Engineer: The target is a HigA family addiction module antitoxin from an unclassified Pseudomonas: MSSTQRVDQGLPQNGMPYIHPGEVLREEFMVPAALGPKDLADILGVSEQLIADVVEERCGVTPDLAQHLAGVLKTSADFWNRLQSTYEERKASTGGEASSDGSSGSGA

The starting binder is: SEAEELLEMLEIFYAVSKSRGGFDSARLRKFLERQIKRVKDEKKKKKLEIYIEVLLKVIEEVGLEGGSPESYEIILERFLDEIQELENLQ

Predicted complex (target, then binder):
């Protein structure tokens, strides 16, 4: 008998947390530059609420936002799009149902 | 695997480092430690801590200050070899 019996199956995939793009934006770009959500929103020409929602990890980075970020930060838009795609893929693999209903969920 | 998850984190940090104009292994350690603090499984957390130390040692030995793609590939390969050896022993 193994010491922990099917540990992989028994864990709800509590592996390494999947990095939300908003965490990267907040911790690796905004904090070091002393930018709040309003500051970045003003620079990008987008709403403060959008930036707040992203950095609080309530919504993801859309391709449109990725383009704005690339125009201001020294990143490509692809960097943000890949972060978002990786986050969604990993969350779906670990969380189960979120990916199957990531869209509106209407329709079969 | 834990090793693959850690390498995904490294890839993110490597891309951030290129955007900021340089790779800093002290910041990498801080970045990785922040991620693993949220891991709830204590056995996995301790394994990741060990893997982080291996990764940082390989980076120090190979060097990645300039963000060289060649050095990055060598680091990935050596790190995976080292982790495979550890996992085979366990």
């Amino acid at each position: 008998m193994s010491s922990t019996q099917r540990v992989d199956q028994g864990l709800p995939q509590n592996g390494m947390p999947y990095i939300h793009p908003g965490e990267v934006l907040r911790e690796e770009f905004m904090v070091p530059a002393a930018l709040g959500p309003k500051d970045l929103a003003d620079i990008l020409g987008v709403s403060e609420q959008l930036i707040a929602d992203v950095v609080e990890e309530r919504c993801g980075v859309t391709p449109d936002l990725a383009q704005h970020l690339a125009g201001v930060l020294k990143t490509s838009a692809d960097f943000w799009n890949r972060l978002q795609s990786t986050y969604e893929e990993r969350k779906a693999s670990t969380g189960g149902e979120a990916s199957s209903d990531g869209s509106s969920g209407s329709g079969a | 695997s834990e090793a693959e998850e850690l390498l995904e984190m490294l890839e993110i940090f490597y891309a951030v480092s290129k955007s900021r104009g340089g790779f800093d292994s002290a910041r990498l350690r801080k970045f990785l430690e922040r991620q693993i603090k949220r891991v709830k499984d204590e056995k996995k957390k301790k394994k990741l801590e060990i893997y982080i130390e291996v990764l940082l040692k390989v980076i120090e030995e190979v060097g990645l200050e300039g963000g060289s793609p060649e050095s990055y590939e060598i680091i990935l390969e050596r790190f995976l070899d080292e982790i495979q050896e550890l996992e085979n022993l366990q």

Analyst: All structures and binding outcomes here are computed, not measured.

Engineer: The first step makes I12E, A15M and L48Y in the binder. What do the original residues touch?

Analyst: I12 rests against target I19 and L83, A15 against F79, and L48 against M16. Predicted affinity falls, and no reliable complex emerges. A charge among hydrophobic side chains may be costly, though no change is isolated.

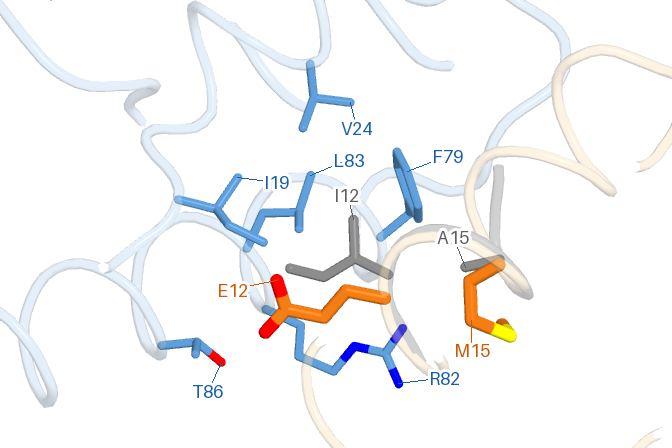
I12E and A15M near target I19, F79 and L83, with old side chains gray, new ones orange and target residues blue. The close-ups each come from a single predicted structure, whose polar contacts are dashed; the text goes by what most predictions agree on, which may be fewer bonds.

Engineer: What about Q35T, R38I, V39I and D41K?

Analyst: Q35 hydrogen-bonds to target E23 and touches I19, while R38 pairs with E23 and touches P17. V39 meets target M16, and D41 grazes L11. Predicted affinity falls sharply. The binder's placement is uncertain, but removing two partners of E23 is a plausible cause.

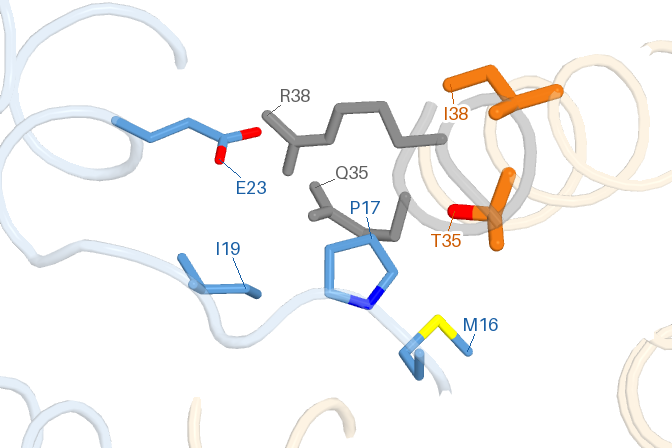
R38I and Q35T overlaid on the earlier pose, near target P17, I19 and E23.

Engineer: And E8I, F13Y, R34D and K44R?

Analyst: E8 forms a salt bridge with target R90, and R34 with target E23 and E28. F13 brushes target E28, and K44 touches G15. Predicted affinity falls, leaving no dependable pose. Aspartate at 34 could repel those glutamates, so the starting binder remains the working design.

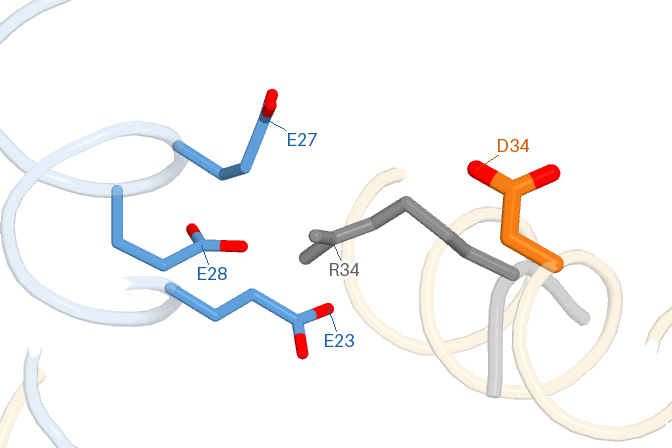
R34D overlaid on the earlier pose, beside target E23, E27 and E28.

Engineer: How does L48N do alone?

Analyst: L48, in the third helix, leans on target M16. Predicted affinity rises, making this the working design. Asparagine keeps that contact and adds a hydrogen bond to the target's N14 backbone, which probably helps hold the loop. Binder E2 and E5 also gain contacts along it.

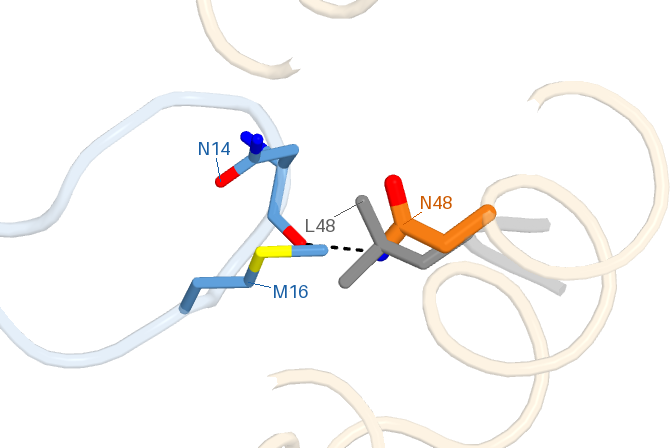
L48N beside target N14 and M16.

Engineer: Next is E5D, in the first helix.

Analyst: E5 lies along target P12, Q13 and N14, hydrogen-bonding to the backbone of the latter two. The change lowers predicted affinity. Aspartate pairs with target R90 instead, and binder N48 loses its hydrogen bond. The new salt bridge apparently cannot repay the lost loop contacts here.

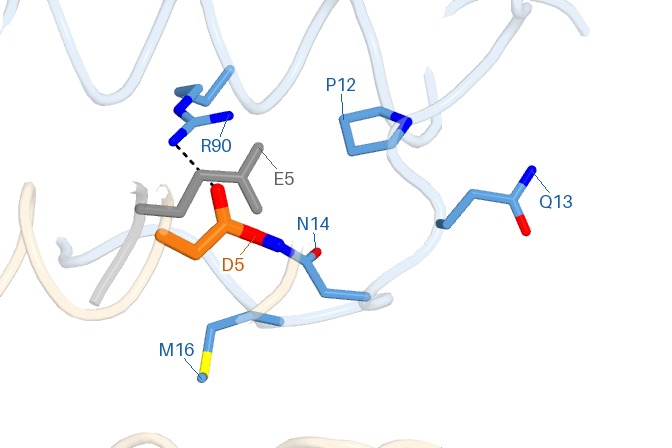
E5D with target P12, Q13, N14 and R90.

Engineer: Suppose we combine A15M, S19A and R38K.

Analyst: A15 touches target F79, S19 touches F29 and K74, and R38 meets P17 and E23. Predicted affinity rises, and all three carry forward. M15 stays on target F79, A19 meets F29 and T75, and K38 preserves arginine's contacts. Greater hydrophobicity may help, but the credit cannot be divided.

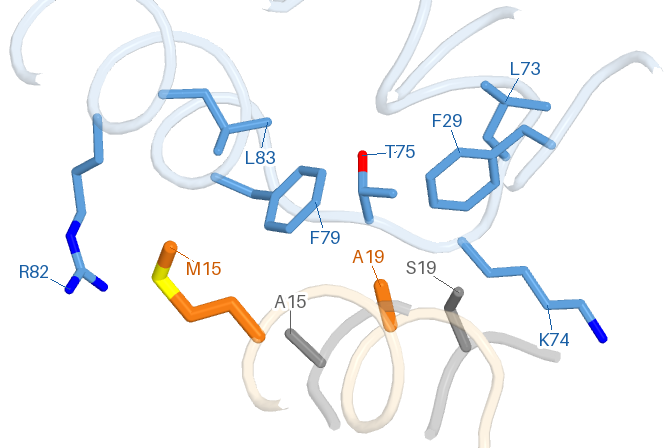
S19A and A15M near target F29, K74, T75 and F79.

Engineer: What about E5D with I12V, K18E and K46R?

Analyst: E5 still holds the target's P12 to N14 stretch, and I12 now touches only L83. Neither lysine has a lasting contact. Predicted affinity rises, so all four join the working design. This time D5 keeps the backbone hydrogen bonds, V12 meets target I19, and binder E11 gains a salt bridge with R90. Aspartate's effect at 5 seems to depend on its surroundings.

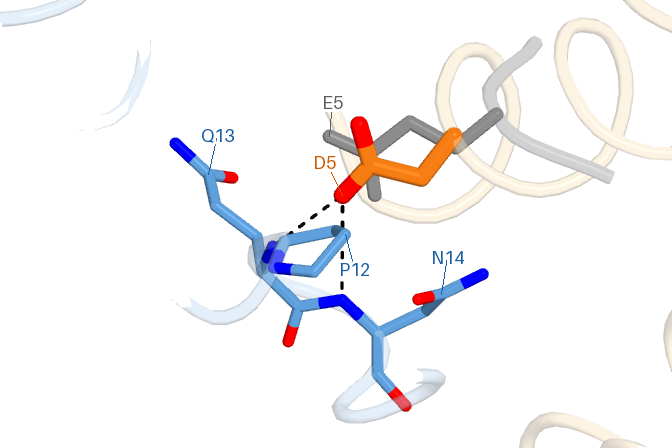
E5D beside target P12, Q13 and N14.

Engineer: Then L6E, V16K, R20N and K44T?

Analyst: L6 touches target M16, and V16 sits against V24, E28 and F79. R20 hydrogen-bonds to the target's E28 backbone, and K44 to that of Q13. Predicted affinity falls steeply, and the pose shifts. K16 pairs with target E28 and T44 bonds to N14, but E6 and N20 lose steady contact. Charging two hydrophobic positions may contribute.

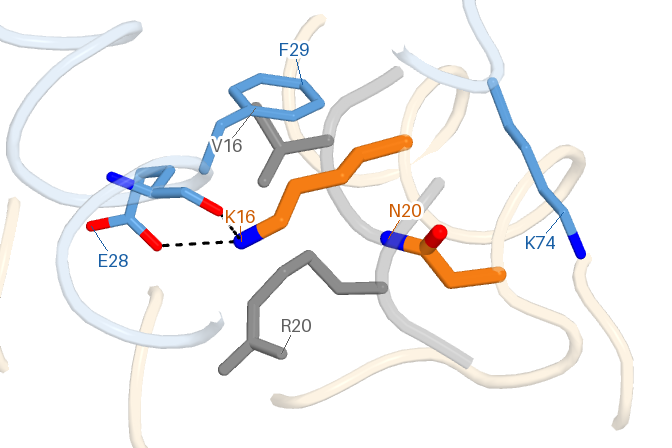
V16K and R20N near target E28 and F29, with the old binder overlaid on the new pose.

Engineer: What does L6F do?

Analyst: It replaces the leucine against target M16, and predicted affinity falls. Phenylalanine still reaches M16, but binder D5 and E8 lose hydrogen bonds to target N14 and R90, respectively. The bulkier ring may nudge the helix out of place.

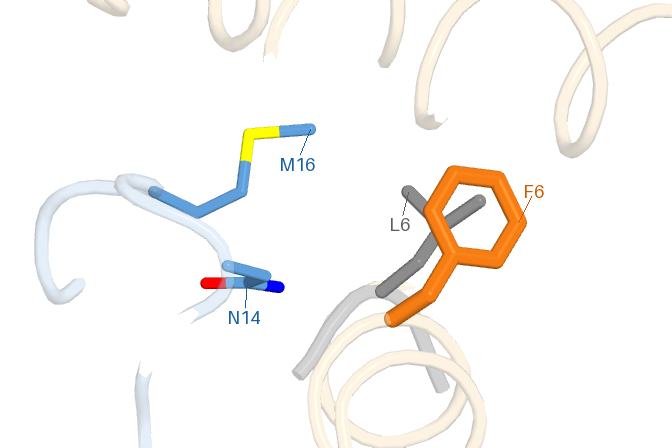
L6F near target N14 and M16.

Engineer: And E8D?

Analyst: Binder E8 meets target R90 through a salt bridge, a backbone hydrogen bond and side-chain contact. Predicted affinity rises, and the change stays. Aspartate keeps all three, so contacts don't explain the gain. Perhaps the shorter side chain gives up less flexibility on binding.

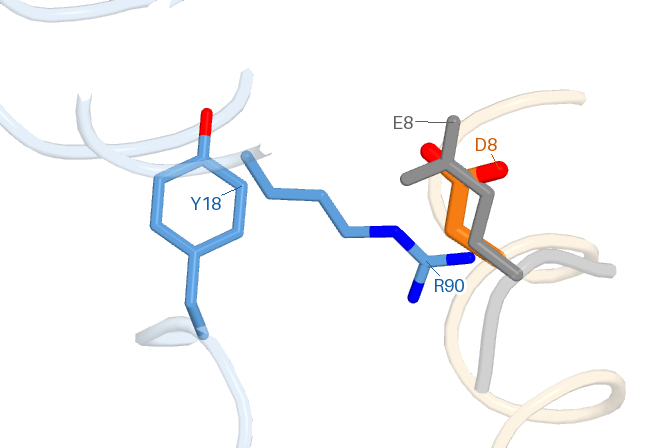
E8D with target Y18 and R90.

Engineer: How about M9S, I36V and S71K?

Analyst: M9 lies against target M16 and I19, I36 skims M16, and S71 has no regular partner. Predicted affinity rises, and this becomes the working design. S9 only grazes target M16, I19 and R90, while the other positions behave as before. The contacts offer no clear reason.

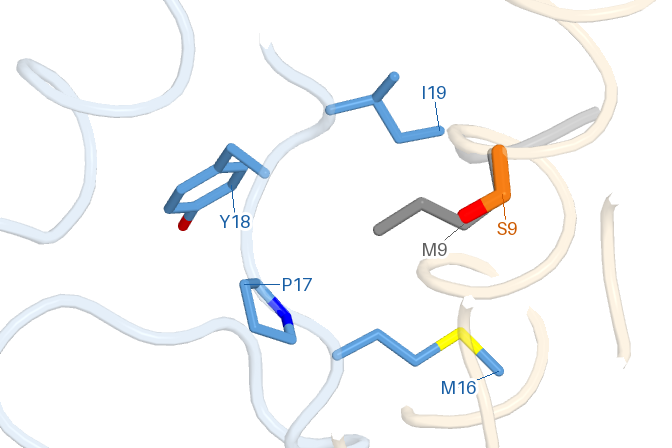
M9S near target M16, P17, Y18 and I19.

Engineer: Now D5E, V12T and K37A.

Analyst: D5 holds the target's P12 to N14 stretch, V12 touches I19, and K37 makes no stable contact. Here predicted affinity falls. E5 retains the backbone hydrogen bonds and T12 still meets target I19. A hydroxyl may suit that hydrophobic neighbor poorly, though this is uncertain.

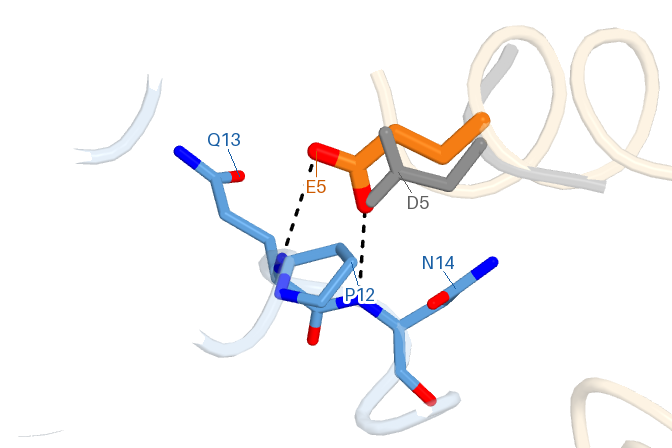
D5E beside target P12, Q13 and N14.

Engineer: What happens with D81K?

Analyst: D81, in the fourth helix, is away from the target. Predicted affinity is essentially unchanged, and the working design keeps aspartate. Lysine finds no partner either, which probably explains the indifference.

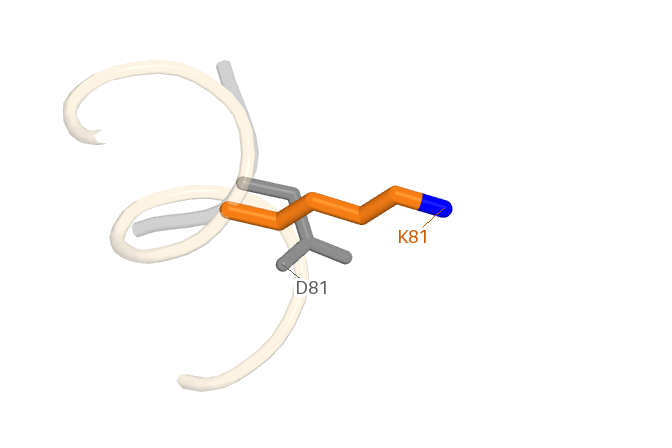
D81K, with no target residue close enough to show.

Engineer: And L6V, E11D and R20E?

Analyst: L6 contacts target M16, E11 pairs with R90, and R20 holds E28 by a salt bridge and a backbone hydrogen bond. There is a large fall in predicted affinity. D11 keeps its pairing, but V6 scarcely reaches target M16, and E20 trades E28 for F29. Charge repulsion and looser packing could both contribute.

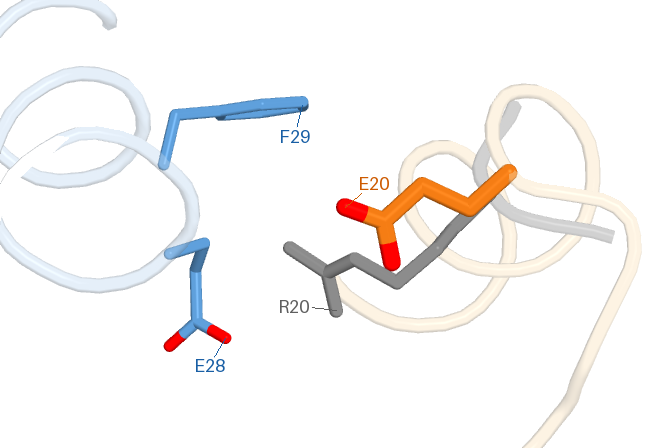
R20E near target E28 and F29.

Engineer: What of Y72F?

Analyst: Y72, in the fourth helix, has no persistent target contact. Predicted affinity falls. Phenylalanine has none either, so the interface doesn't explain it; the hydroxyl might matter within the binder.

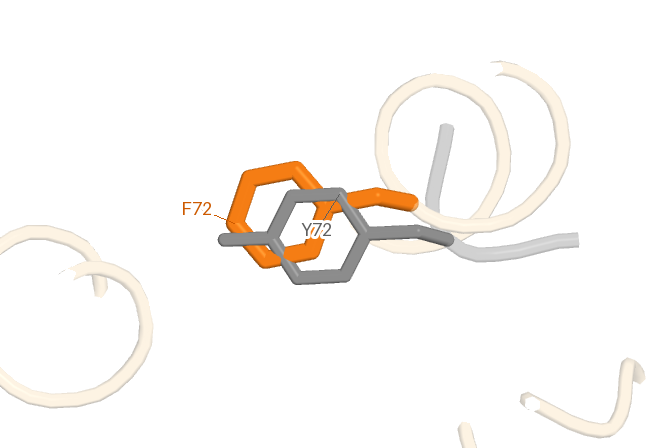
Y72F, with no target residue near enough to draw.

Engineer: And D5Q, R27Y, R34H and V39N?

Analyst: D5 bonds to the target's Q13 and N14 backbone. R27 pairs with target E28, R34 with E23 and E28, and V39 touches G15 and M16. Predicted affinity falls heavily, with no trustworthy pose. Losing two arginines facing an acidic patch is a likely contributor.

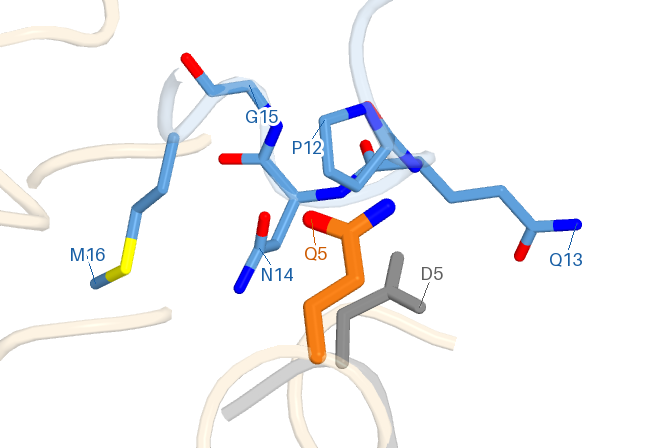
D5Q overlaid on the earlier pose, beside target P12 to M16.

Engineer: Which design comes out best?

Analyst: The one completed by M9S, I36V and S71K, which also carries E5D, E8D, I12V, A15M, K18E, S19A, R38K, K46R and L48N. Its predicted affinity is far above the start's, with a confidently modelled interface: SEAEDLLDSLEVFYMVSEARGGFDSARLRKFLERQVKKVKDEKKKRKNEIYIEVLLKVIEEVGLEGGSPEKYEIILERFLDEIQELENLQ

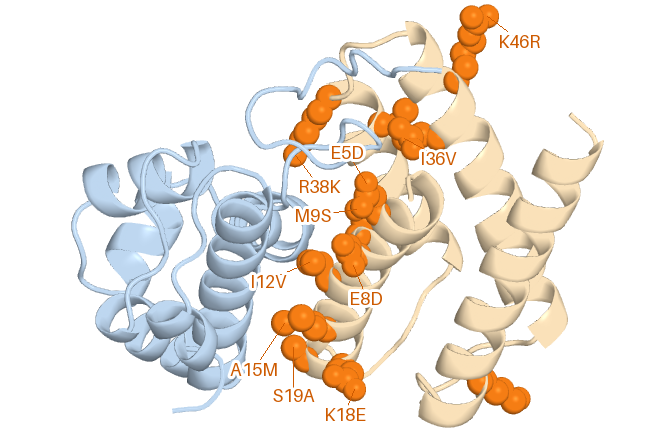
The final complex, target pale blue and binder pale orange, with side chains that differ from the start as orange spheres.

Engineer: So what does this target want?

Analyst: The predictions favor hydrogen bonds to the target's Q13 and N14 backbone, from binder D5, K44 and N48, with leucine at 6 against target M16. They favor acids at binder 8 and 11 facing target R90, preferably aspartate at 8. Target E23 and E28 are met by positive charges at binder 20, 27, 34 and 38, helped by Q35. Hydrophobic residues at binder 12, 15, 16, 19 and 31 cover target I19, V24, F79 and L83.

They disfavor an aromatic ring at binder 6 and phenylalanine for tyrosine at 72. Polar or charged residues at 12 and 16, and loss of the positive charges facing the target's glutamates, also look best avoided, though that evidence comes only from combined changes.